RP471 is an uncharacterized protein from Rickettsia prowazekii. Its binding site here consisted mostly of loops, which presented aromatic and aliphatic side chains flanked by charged ones.

Target sequence: MPQIYFNGPEGRIEGRYAKATSPNAPIALVLHPHPLYEGNMNNKVVYNAYKILVDNGYTVLRINFRGVGGSQGKFDNGVGEVVDAGAALDWLQQNNPNAQSNLILGFSFGAWIAMQLVMRRPEINHFLAISPPVNTIHKYDFSFLAPCPIPGFILQGDNDSIVSADDVKDLVNRLSNQQSHIKIDYKIINGADHFFRYKTEEFSKAINDYLITIQSNYHHHNNINEDKSKNQKKLFLY

Starting minibinder, 69 residues: MTAEEKIDKLIEKYMGKSSDDESFKKAKEAAKKALDKAGIKLNNDKIDSEDIDQFNYEVAKTINELLKQ

Co-folded model of the target and the binder:
């Protein structure tokens, strides 16, 4: 999978780019955990999520935030990292102008960045937030999701000693009660910790199940639109 | 790489200190305590591949919190 570089606001940003074979493949941006706690684009949770998206026909970009690996700049406590993610999404879209949908995925710190970008980028269609660090002592505020404008998936372990599963459930309940037409899917992996150690099969199944659901809904939506506009015999799949 | 060597490399990365420095020694002791608290067992000074991310997290977090003092 080719290594790529693009210009971020603090200089060069390093990424790994996997282009799908279909010219209208959906695109996904994948964001890594905390830069100062050894988070990078090769973290196992990040890499596994990236591979699952690739295997599901997505064109995928994973990046190193500013100051991580080959990326220039310094950690900016989330402010600059949101701008880095925005620049990465721009690059991904510019290289895939016919993409059928946009998905953003983040793990831990990366989930916090992803959800901030969701509020700023109306072209993002779905989110996947893995172990979102709700109400942690490190001041990860999610109150800006008022309301969350798009459907998504939240994945959490019930044995996570870093992020309370109860706090994540409270977030899910809040988001689900904001707008009845916005579906927030939630999955707990029994026995999983923050890093989903020894739970790779359960992790993969949870993400695959969600992607199948939104791919079916996307195909169903597109087939309905194509049938109406062309009066053609395409079946829409959910 | 052994767990000891990985801890040493992470301390060197974030602090820029060698093993002779007193602050290096303090950081190493704190990192080992954080790993014990997290329940990360080191079999023959080896890091289980399933534990590597949490190992790195606990060590790096400890070092970075010490740097803020």
């Amino acid at each position: 999978m080719p290594q790529i570089y693009f210009n971020g606001p603090e200089g060069r940003i390093e990424g790994r780019y996997a282009k799908a074979t279909s010219p209208n493949a959906p695109i996904a941006l994948v964001l890594h955990p905390h830069p100062l706690y050894e988070g990078n684009m090769n973290n196992k949770v990040v890499y596994n999520a990236y591979k699952i998206l690739v295997d599901n026909g997505y064109t995928v970009l994973r990046i190193n935030f500013r100051g991580v690996g080959g990326s220039q700049g310094k950690f900016d406590n989330g402010v600059g990292e949101v701008v880095d993610a925005g620049a990465a999404l721009d690059w991904l879209q510019q290289n895939n102008p016919n993409a059928q949908s946009n998905l953003i995925l983040g793990f831990s710190f990366g989930a916090w960045i992803a959800m901030q970008l969701v509020m700023r980028r109306p072209e993002i269609n779905h989110f996947l937030a893995i172990s979102p660090p709700v109400n942690t002592i490190h001041k990860y505020d999610f109150s800006f999701l008022a309301p969350c404008p798009i459907p998504g998936f939240i994945l959490q372990g019930d044995n996570d000693s870093i992020v309370s599963a109860d706090d994540v459930k409270d977030l899910v309940n809040r988001l689900s009660n904001q707008q009845s037409h916005i579906k927030i899917d939630y999955k707990i992996i029994n026995g999983a910790d923050h890093f989903f150690r020894y739970k790779t099969e359960e992790f993969s199944k949870a993400i695959n199940d969600y992607l199948i659901t939104i791919q079916s809904n996307y195909h169903h939506h597109n087939n309905i639109n194509e049938d109406k506009s062309k009066n053609q015999k395409k079946l829409f799949l959910y | 790489m052994t767990a000891e060597e990985k801890i040493d490399k992470l301390i060197e990365k974030y602090m820029g200190k060698s093993s002779d420095d007193e602050s290096f020694k303090k950081a190493k002791e704190a990192a080992k305590k954080a790993l014990d608290k997290a329940g990360i067992k080191l079999n023959n000074d080896k890091i289980d591949s399933e534990d590597i991310d949490q190992f790195n997290y606990e060590v790096a977090k400890t070092i970075n919190e010490l740097l803020k003092q």

All structures and mutational effects were obtained by computation, not by experiment.

Binder helix 3 supplied most of the starting interface. Its Glu50, Asp51 and Gln54 faced the target loop carrying Phe195, Arg197 and Tyr198, while its Asp53 lay against target Asn43, Lys44 and Phe195. Later turns met target Leu36, Tyr37 and Glu38, and helix 1 also reached that glutamate. Every mutation was made in the binder, and each mutant was compared with the parent, the best design at that point.

## Mutant 1

Asp51→Met was predicted to be severely destabilizing for binding. In the parent, this helix 3 aspartate formed a salt bridge with target Arg197 and a hydrogen bond with target Tyr198. Methionine offered no charge and little hydrogen bonding, which probably explained why the mutant could not be placed reliably. The parent was kept.

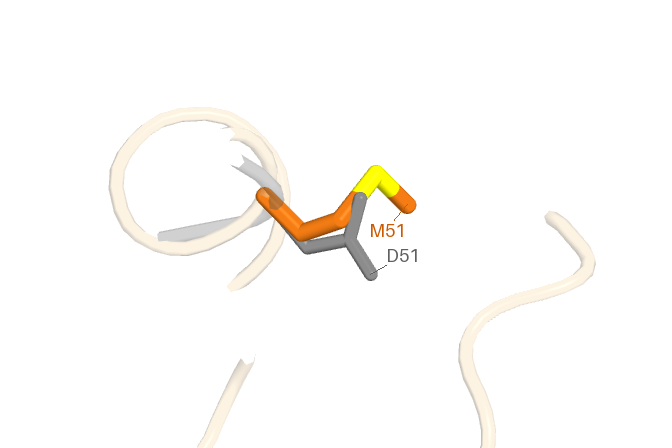
Asp51→Met, with the parent overlaid on the new pose and the old side chain gray, the new one orange; target residues, blue in other close-ups, were too distant to draw. The close-ups each come from a single predicted structure, whose polar contacts are dashed; the description keeps to bonds found in a majority of the models.

## Mutant 2

Bearing Asp51→Glu/Asp53→Tyr/Ala60→Tyr, the binder was expected to bind far less strongly, and was dropped. Binder Asp53 had hydrogen-bonded to the backbone of target Lys44, and binder Ala60 had rested against target Tyr37 and Glu38. Tyrosines may have been too bulky for these positions, but no dependable complex emerged to show it.

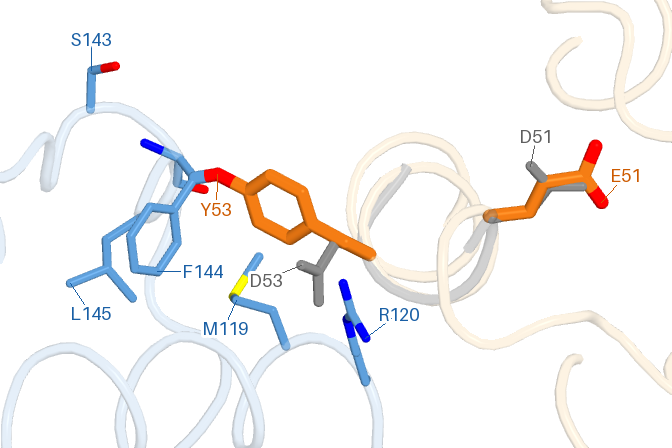
Asp53→Tyr and Asp51→Glu, with the parent overlaid on the new pose, near target Met119, Arg120 and Phe144.

## Mutant 3

With Ser23→Glu/Ala60→Gly/Lys61→His/Leu67→Lys, the modelled binder engaged the target far less readily, so the parent stayed. Of these positions, only 60 and 61 had made steady contacts, both reaching target Tyr37. Glycine may have removed packing surface and loosened helix 3, although the mutant's placement was too uncertain to tell.

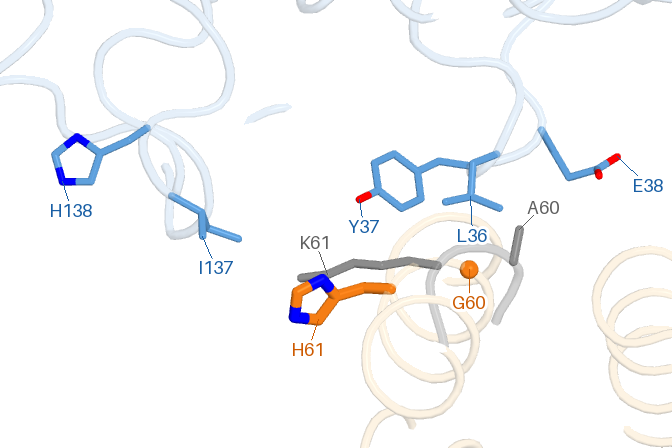
Ala60→Gly and Lys61→His beside target Leu36, Tyr37 and Glu38.

## Mutant 4

For Leu10→His/Glu50→Val/Asp53→Lys/Tyr57→Phe, the computed verdict was a large loss of binding. Binder Leu10 had touched target Glu38, and binder Tyr57 had lain among target Tyr37, Ile162 and Phe195. Valine could not reproduce the glutamate's hydrogen bond to the target Tyr198 backbone, and lysine brought positive charge near target Lys44. Either might have contributed to the lack of a settled pose. The mutant was discarded.

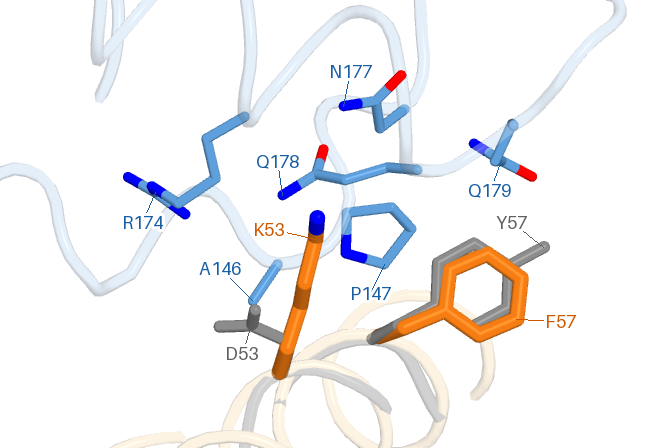
Tyr57→Phe and Asp53→Lys, with the parent overlaid on the new pose, near target Pro147, Arg174 and Gln178.

## Mutant 5

Carrying Glu4→Asp/Lys6→Ala/Ala60→Ser/Asn64→Leu, the binder was predicted to bind more strongly, and it became the parent. Late in helix 3, Asn64 had hydrogen-bonded to the backbone of target Leu36. Leucine instead lay against target Leu36 and Tyr37, while binder Tyr14 gained a hydrogen bond to the Leu36 backbone.

Binder Ser60 kept the contact with target Tyr37 but lost that with Glu38, and positions 4 and 6 in helix 1 stayed off the interface. Matching a nonpolar side chain to a nonpolar patch was a plausible source of the gain, though leucine was never tested alone.

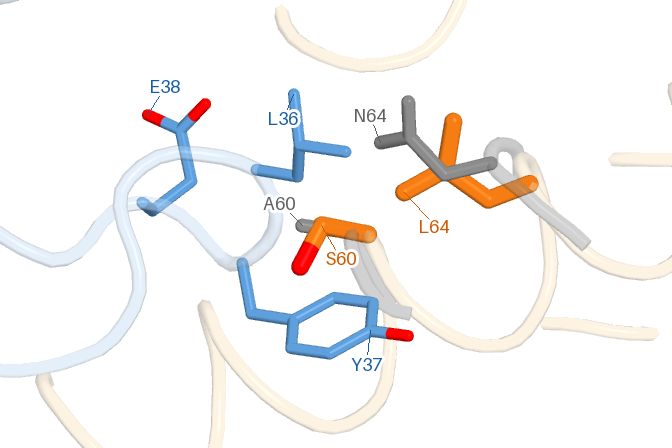
Ala60→Ser and Asn64→Leu beside target Leu36, Tyr37 and Glu38.

## Mutant 6

After Lys13→His/Ser49→Glu/Asn56→Tyr, the binder was expected to bind much less readily, and was set aside. Target Glu38 had formed a salt bridge with binder Lys13 and touched binder Asn56, whereas binder Ser49 had only grazed target Lys44. A mostly neutral histidine would be a poor partner for glutamate, but there was no trustworthy pose in which to check this.

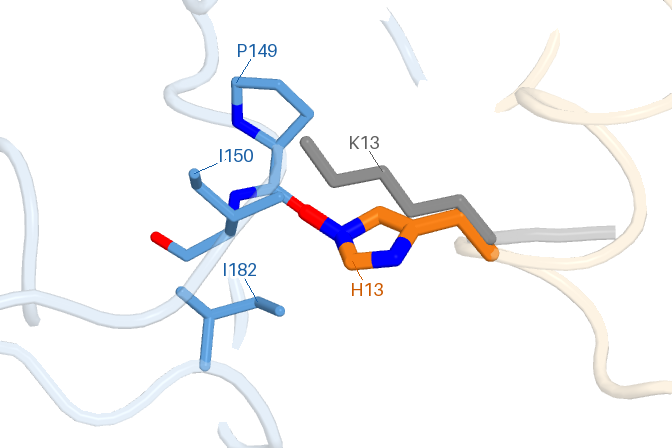
Lys13→His, with the parent overlaid on the new pose, near target Pro149, Ile150 and Ile182.

## Mutant 7

Gln54→Arg/Ser60→Gly/Lys61→His/Leu64→Asn was computed to destabilize binding greatly, and the parent remained. Binder Gln54 had hydrogen-bonded to target Arg197, so an arginine there risked repulsion. The other mutations all altered helix 3 residues bordering target Tyr37. With the binding geometry unresolved, these effects could not be separated.

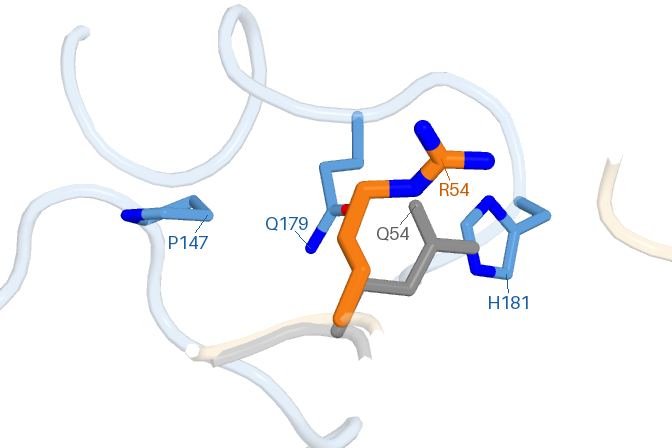
Gln54→Arg, with the parent overlaid on the new pose, near target Pro147, Gln179 and His181.

## Mutant 8

Bearing Ser49→Asp, the modelled binder probably bound less strongly, and was not kept. At the start of helix 3, either side chain only brushed target Lys44. Binder Asp48 gained a hydrogen bond to target Tyr198, but binder Glu50 lost the salt bridge to target Lys44 that it made in the parent. The added carboxylate may have disturbed an existing ion pair without forming its own.

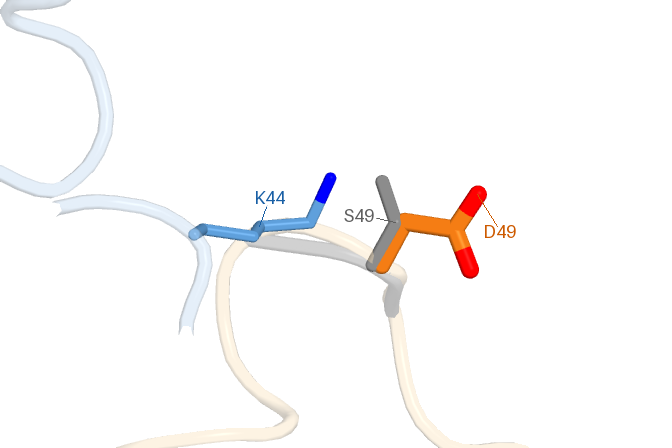
Ser49→Asp beside target Lys44.

## Mutant 9

With Glu50→Gly/Asp53→Leu/Asn56→Tyr/Leu64→Met, the binder was predicted to bind far less readily, and was rejected. Binder Glu50 had made polar contacts with target Lys44 and Tyr198, and binder Asp53 with target Asn43 and Lys44. Removing both carboxylates plausibly freed the start of helix 3, and no convincing arrangement was found.

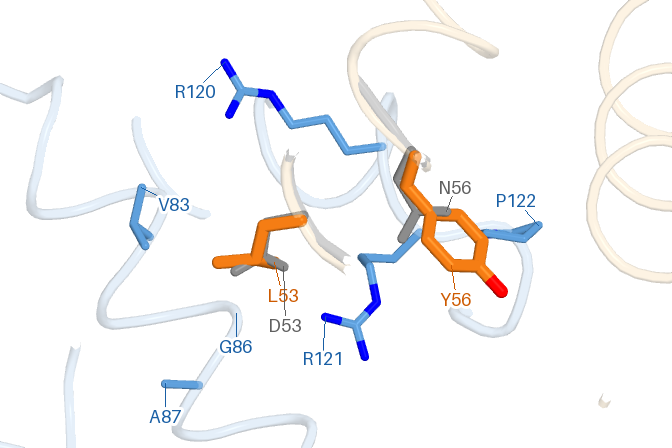
Asp53→Leu and Asn56→Tyr, with the parent overlaid on the new pose, near target Val83, Arg120 and Arg121.

## Mutant 10

The computed verdict on Asp36→Glu/Ile40→Val/Gln54→Ala was a slight stabilization of binding, and all three were carried forward. Binder Ala54 still touched target Phe195 and Arg197, though it lost the glutamine's hydrogen bond. That arginine now bonded to the backbone of binder Ala38, and binder Asp53 gained packing against target Lys44.

Binder Glu36 made no lasting contact, and loop residue Val40, like the isoleucine, only skimmed target Arg197. The smaller residue at 54 may have let the arginine approach helix 2, but no mutant isolated its effect.

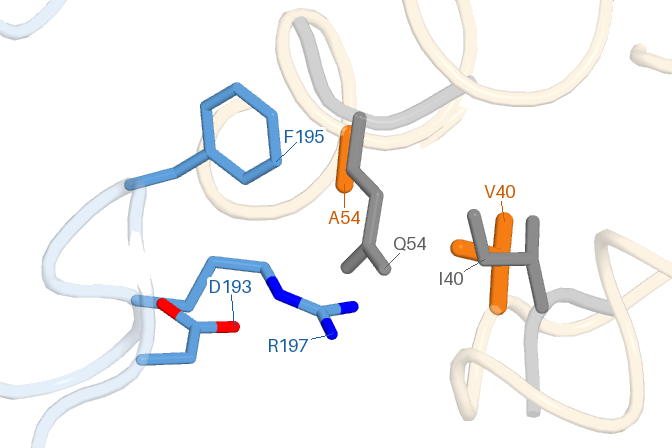
Gln54→Ala and Ile40→Val beside target Asp193, Phe195 and Arg197.

## Mutant 11

Carrying Leu35→Val, the binder was expected to bind slightly more strongly, and it became the parent. This helix 2 position had no consistent contact with the target before or after, so the contacts did not explain the gain.

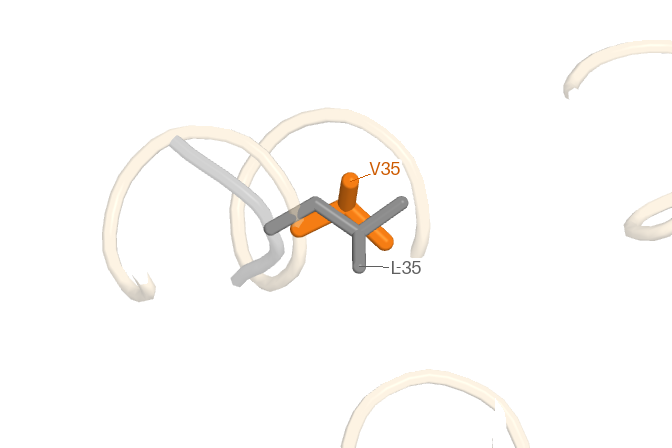
Leu35→Val, with no target residue near enough to draw.

## Mutant 12

After Asp53→Ser/Asn56→Met/Ser60→Gly, the modelled binder bound far less readily, and the parent was retained. These residues occupied successive turns of helix 3, facing target Asn43, Glu38 and Tyr37, respectively. The mutant's position was poorly defined, perhaps because the lost carboxylate and a more flexible helix together weakened this face.

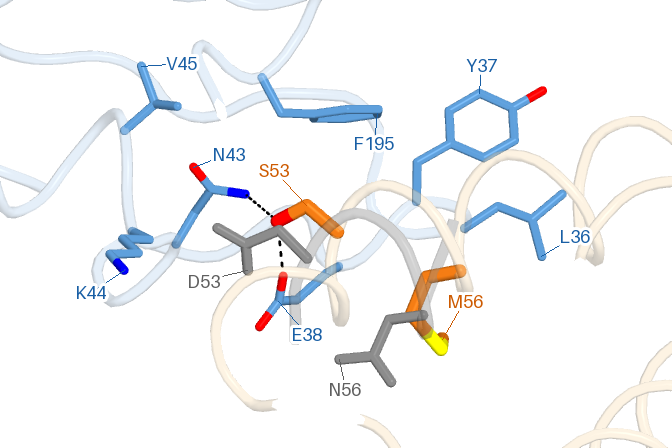
Asp53→Ser and Asn56→Met beside target Glu38, Asn43, Lys44 and Phe195.

## Mutant 13

Asp48→Met/Ser49→Asp/Asp53→Ala/Ala54→Trp was predicted to be strongly destabilizing for binding, and was dropped. Binder positions 48 and 49 had been marginal contacts. Alanine removed the hydrogen-bonding group at 53, and tryptophan may have crowded target Phe195 and Arg197, though no reliable structure confirmed a clash.

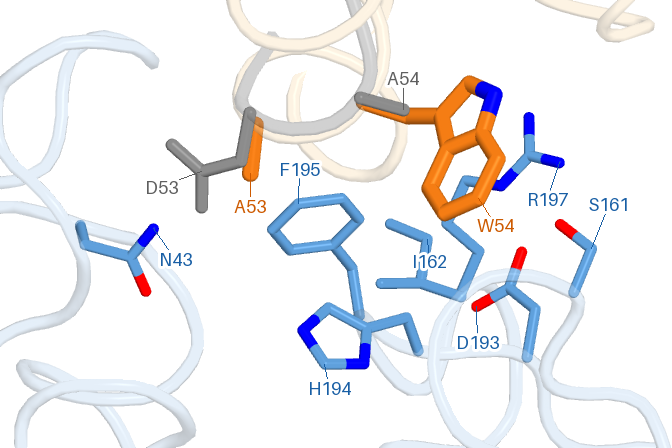
Ala54→Trp and Asp53→Ala beside target Asn43, Ile162, Phe195 and Arg197.

## Mutant 14

Bearing Ala38→Ser/Asp53→Ala/Phe55→Leu/Asn56→Leu, the binder was computed to bind much less strongly, and the parent stayed. The carboxylate at 53 was again missing, and leucine replaced a polar neighbour of target Glu38. Binder Phe55 had no regular target contact but may have supported the fold. The mutant had no clear binding mode from which to judge.

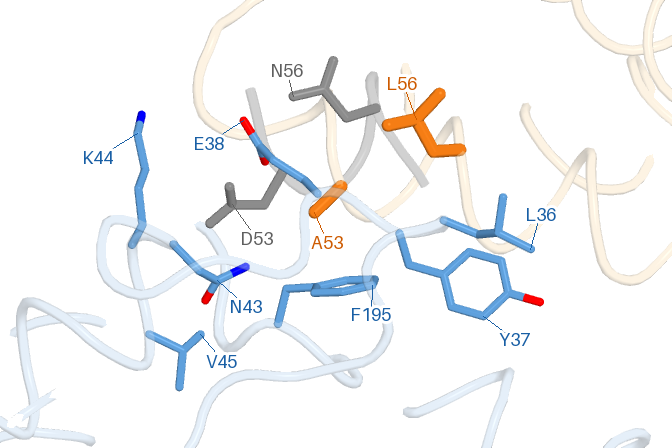
Asp53→Ala and Asn56→Leu beside target Glu38, Asn43, Lys44 and Phe195.

## Mutant 15

With Thr2→Ser/Asp53→Ser/Ala54→Lys, the binder was expected to engage the target far less readily, and was discarded. Position 2 lay off the interface. The other mutations made helix 3 more positive where it had faced target Lys44 and Arg197, a possible reason why no credible complex emerged.

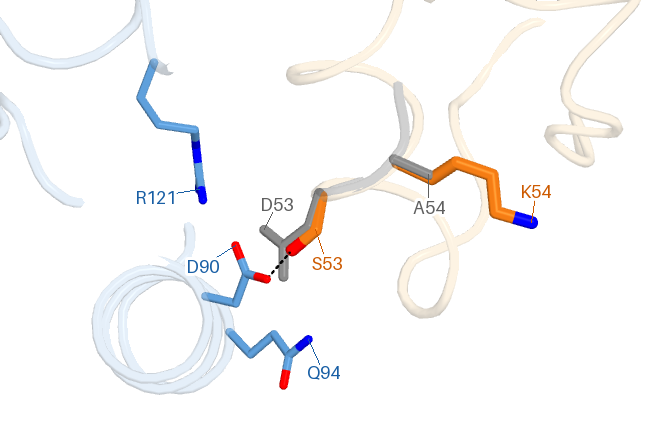
Asp53→Ser and Ala54→Lys, with the parent overlaid on the new pose, near target Asp90, Gln94 and Arg121.

## Mutant 16

For Ala38→Ser/Ser49→Asp/Asp53→Ser/Asn56→Tyr, the prediction was destabilized binding, so the parent was kept. Most contacts nevertheless survived. Binder Ser38 bonded through its backbone to target Arg197, binder Tyr56 touched target Glu38, and binder Ser53 hydrogen-bonded to target Asn43 and the Lys44 backbone. Binder Asp48 and Glu50 even gained hydrogen bonds to target Tyr198 and Thr200, respectively.

Serine at 53 did lack the aspartate's charge and its packing against target Asn43. That may have mattered, but the contacts did not fully explain the loss.

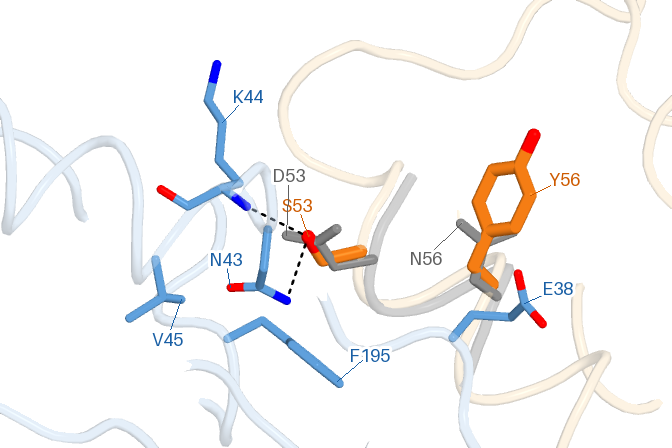
Asp53→Ser and Asn56→Tyr beside target Glu38, Asn43, Lys44 and Phe195.

## Mutant 17

Carrying Ser19→Val, the binder was predicted to bind with about the same strength, and the mutation was not adopted. Neither side chain at this loop position engaged the target. Binder Lys68 came near the like-charged target Lys139, with no evident net cost.

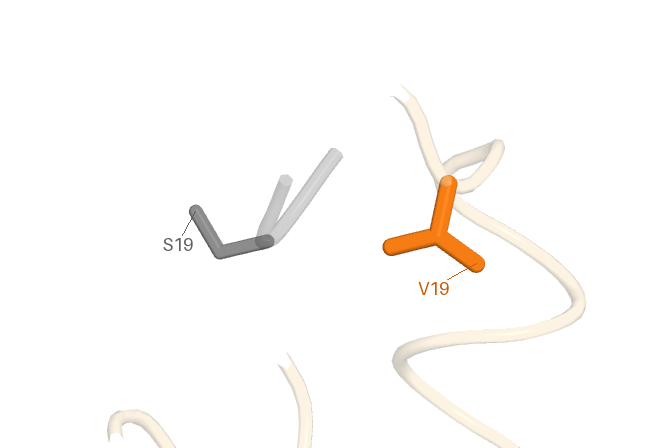
Ser19→Val, with the parent overlaid on the new pose and no target residue near enough to draw.

## Mutant 18

With Asp53→Ala alone, the modelled binder bound less readily, and the parent remained. Alanine still touched target Phe195 but lost the packing against Asn43 and the hydrogen bonds to Asn43 and the Lys44 backbone. This single mutation suggested that those contacts mattered. Its penalty was smaller than in mutants 13 and 14, implying that their other mutations had added to the damage.

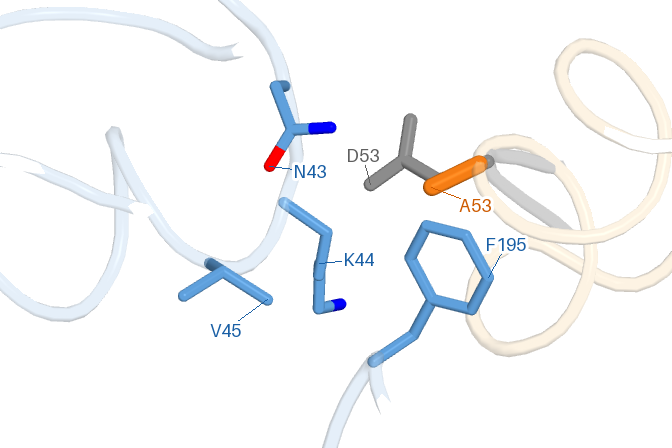
Asp53→Ala beside target Asn43, Lys44, Val45 and Phe195.

## The resulting design

Mutant 11 was the best overall, with far better predicted binding than the starting design. It carried Glu4→Asp/Lys6→Ala/Leu35→Val/Asp36→Glu/Ile40→Val/Gln54→Ala/Ala60→Ser/Asn64→Leu.

Final sequence: MTADEAIDKLIEKYMGKSSDDESFKKAKEAAKKAVEKAGVKLNNDKIDSEDIDAFNYEVSKTILELLKQ

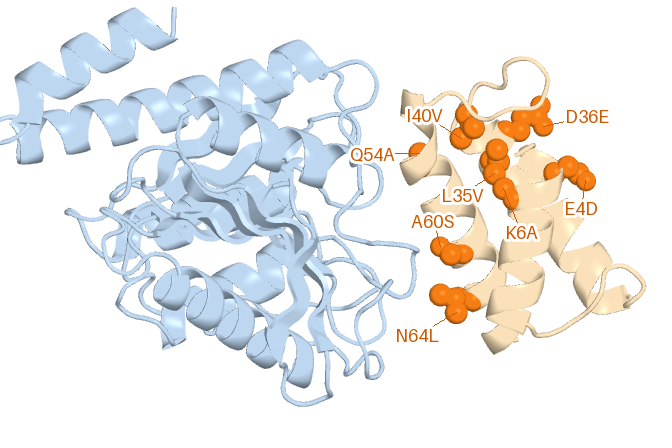
The final complex, with the target pale blue, the binder pale orange and side chains that differed from the start as orange spheres.

The predictions favored a binder whose helix 3 began with acidic side chains. Single mutations gave the clearest support to Asp51, paired with target Arg197 and Tyr198, and Asp53, bonded to target Asn43 and the Lys44 backbone. Binder Glu50 added a hydrogen bond to the target Tyr198 backbone.

The remaining preferences rested on combined mutations and retained contacts. The favored binder had a small Ala54 against target Phe195 and Arg197, and an aromatic Tyr57 among target Tyr37, Ile162 and Phe195. Its small Ser60, long Lys61 and nonpolar Leu64 bordered target Tyr37, with the leucine also covering target Leu36. Its positive Lys13 and hydrogen-bonding Tyr14 held target Glu38, supported by binder Leu10 and Asn56.

The predictions disfavored replacing either aspartate at binder positions 51 and 53, and probably adding another at 49. They also went against every combination that put a bulky or positive residue at 54, glycine or tyrosine at 60, or a more hydrophobic residue at 56.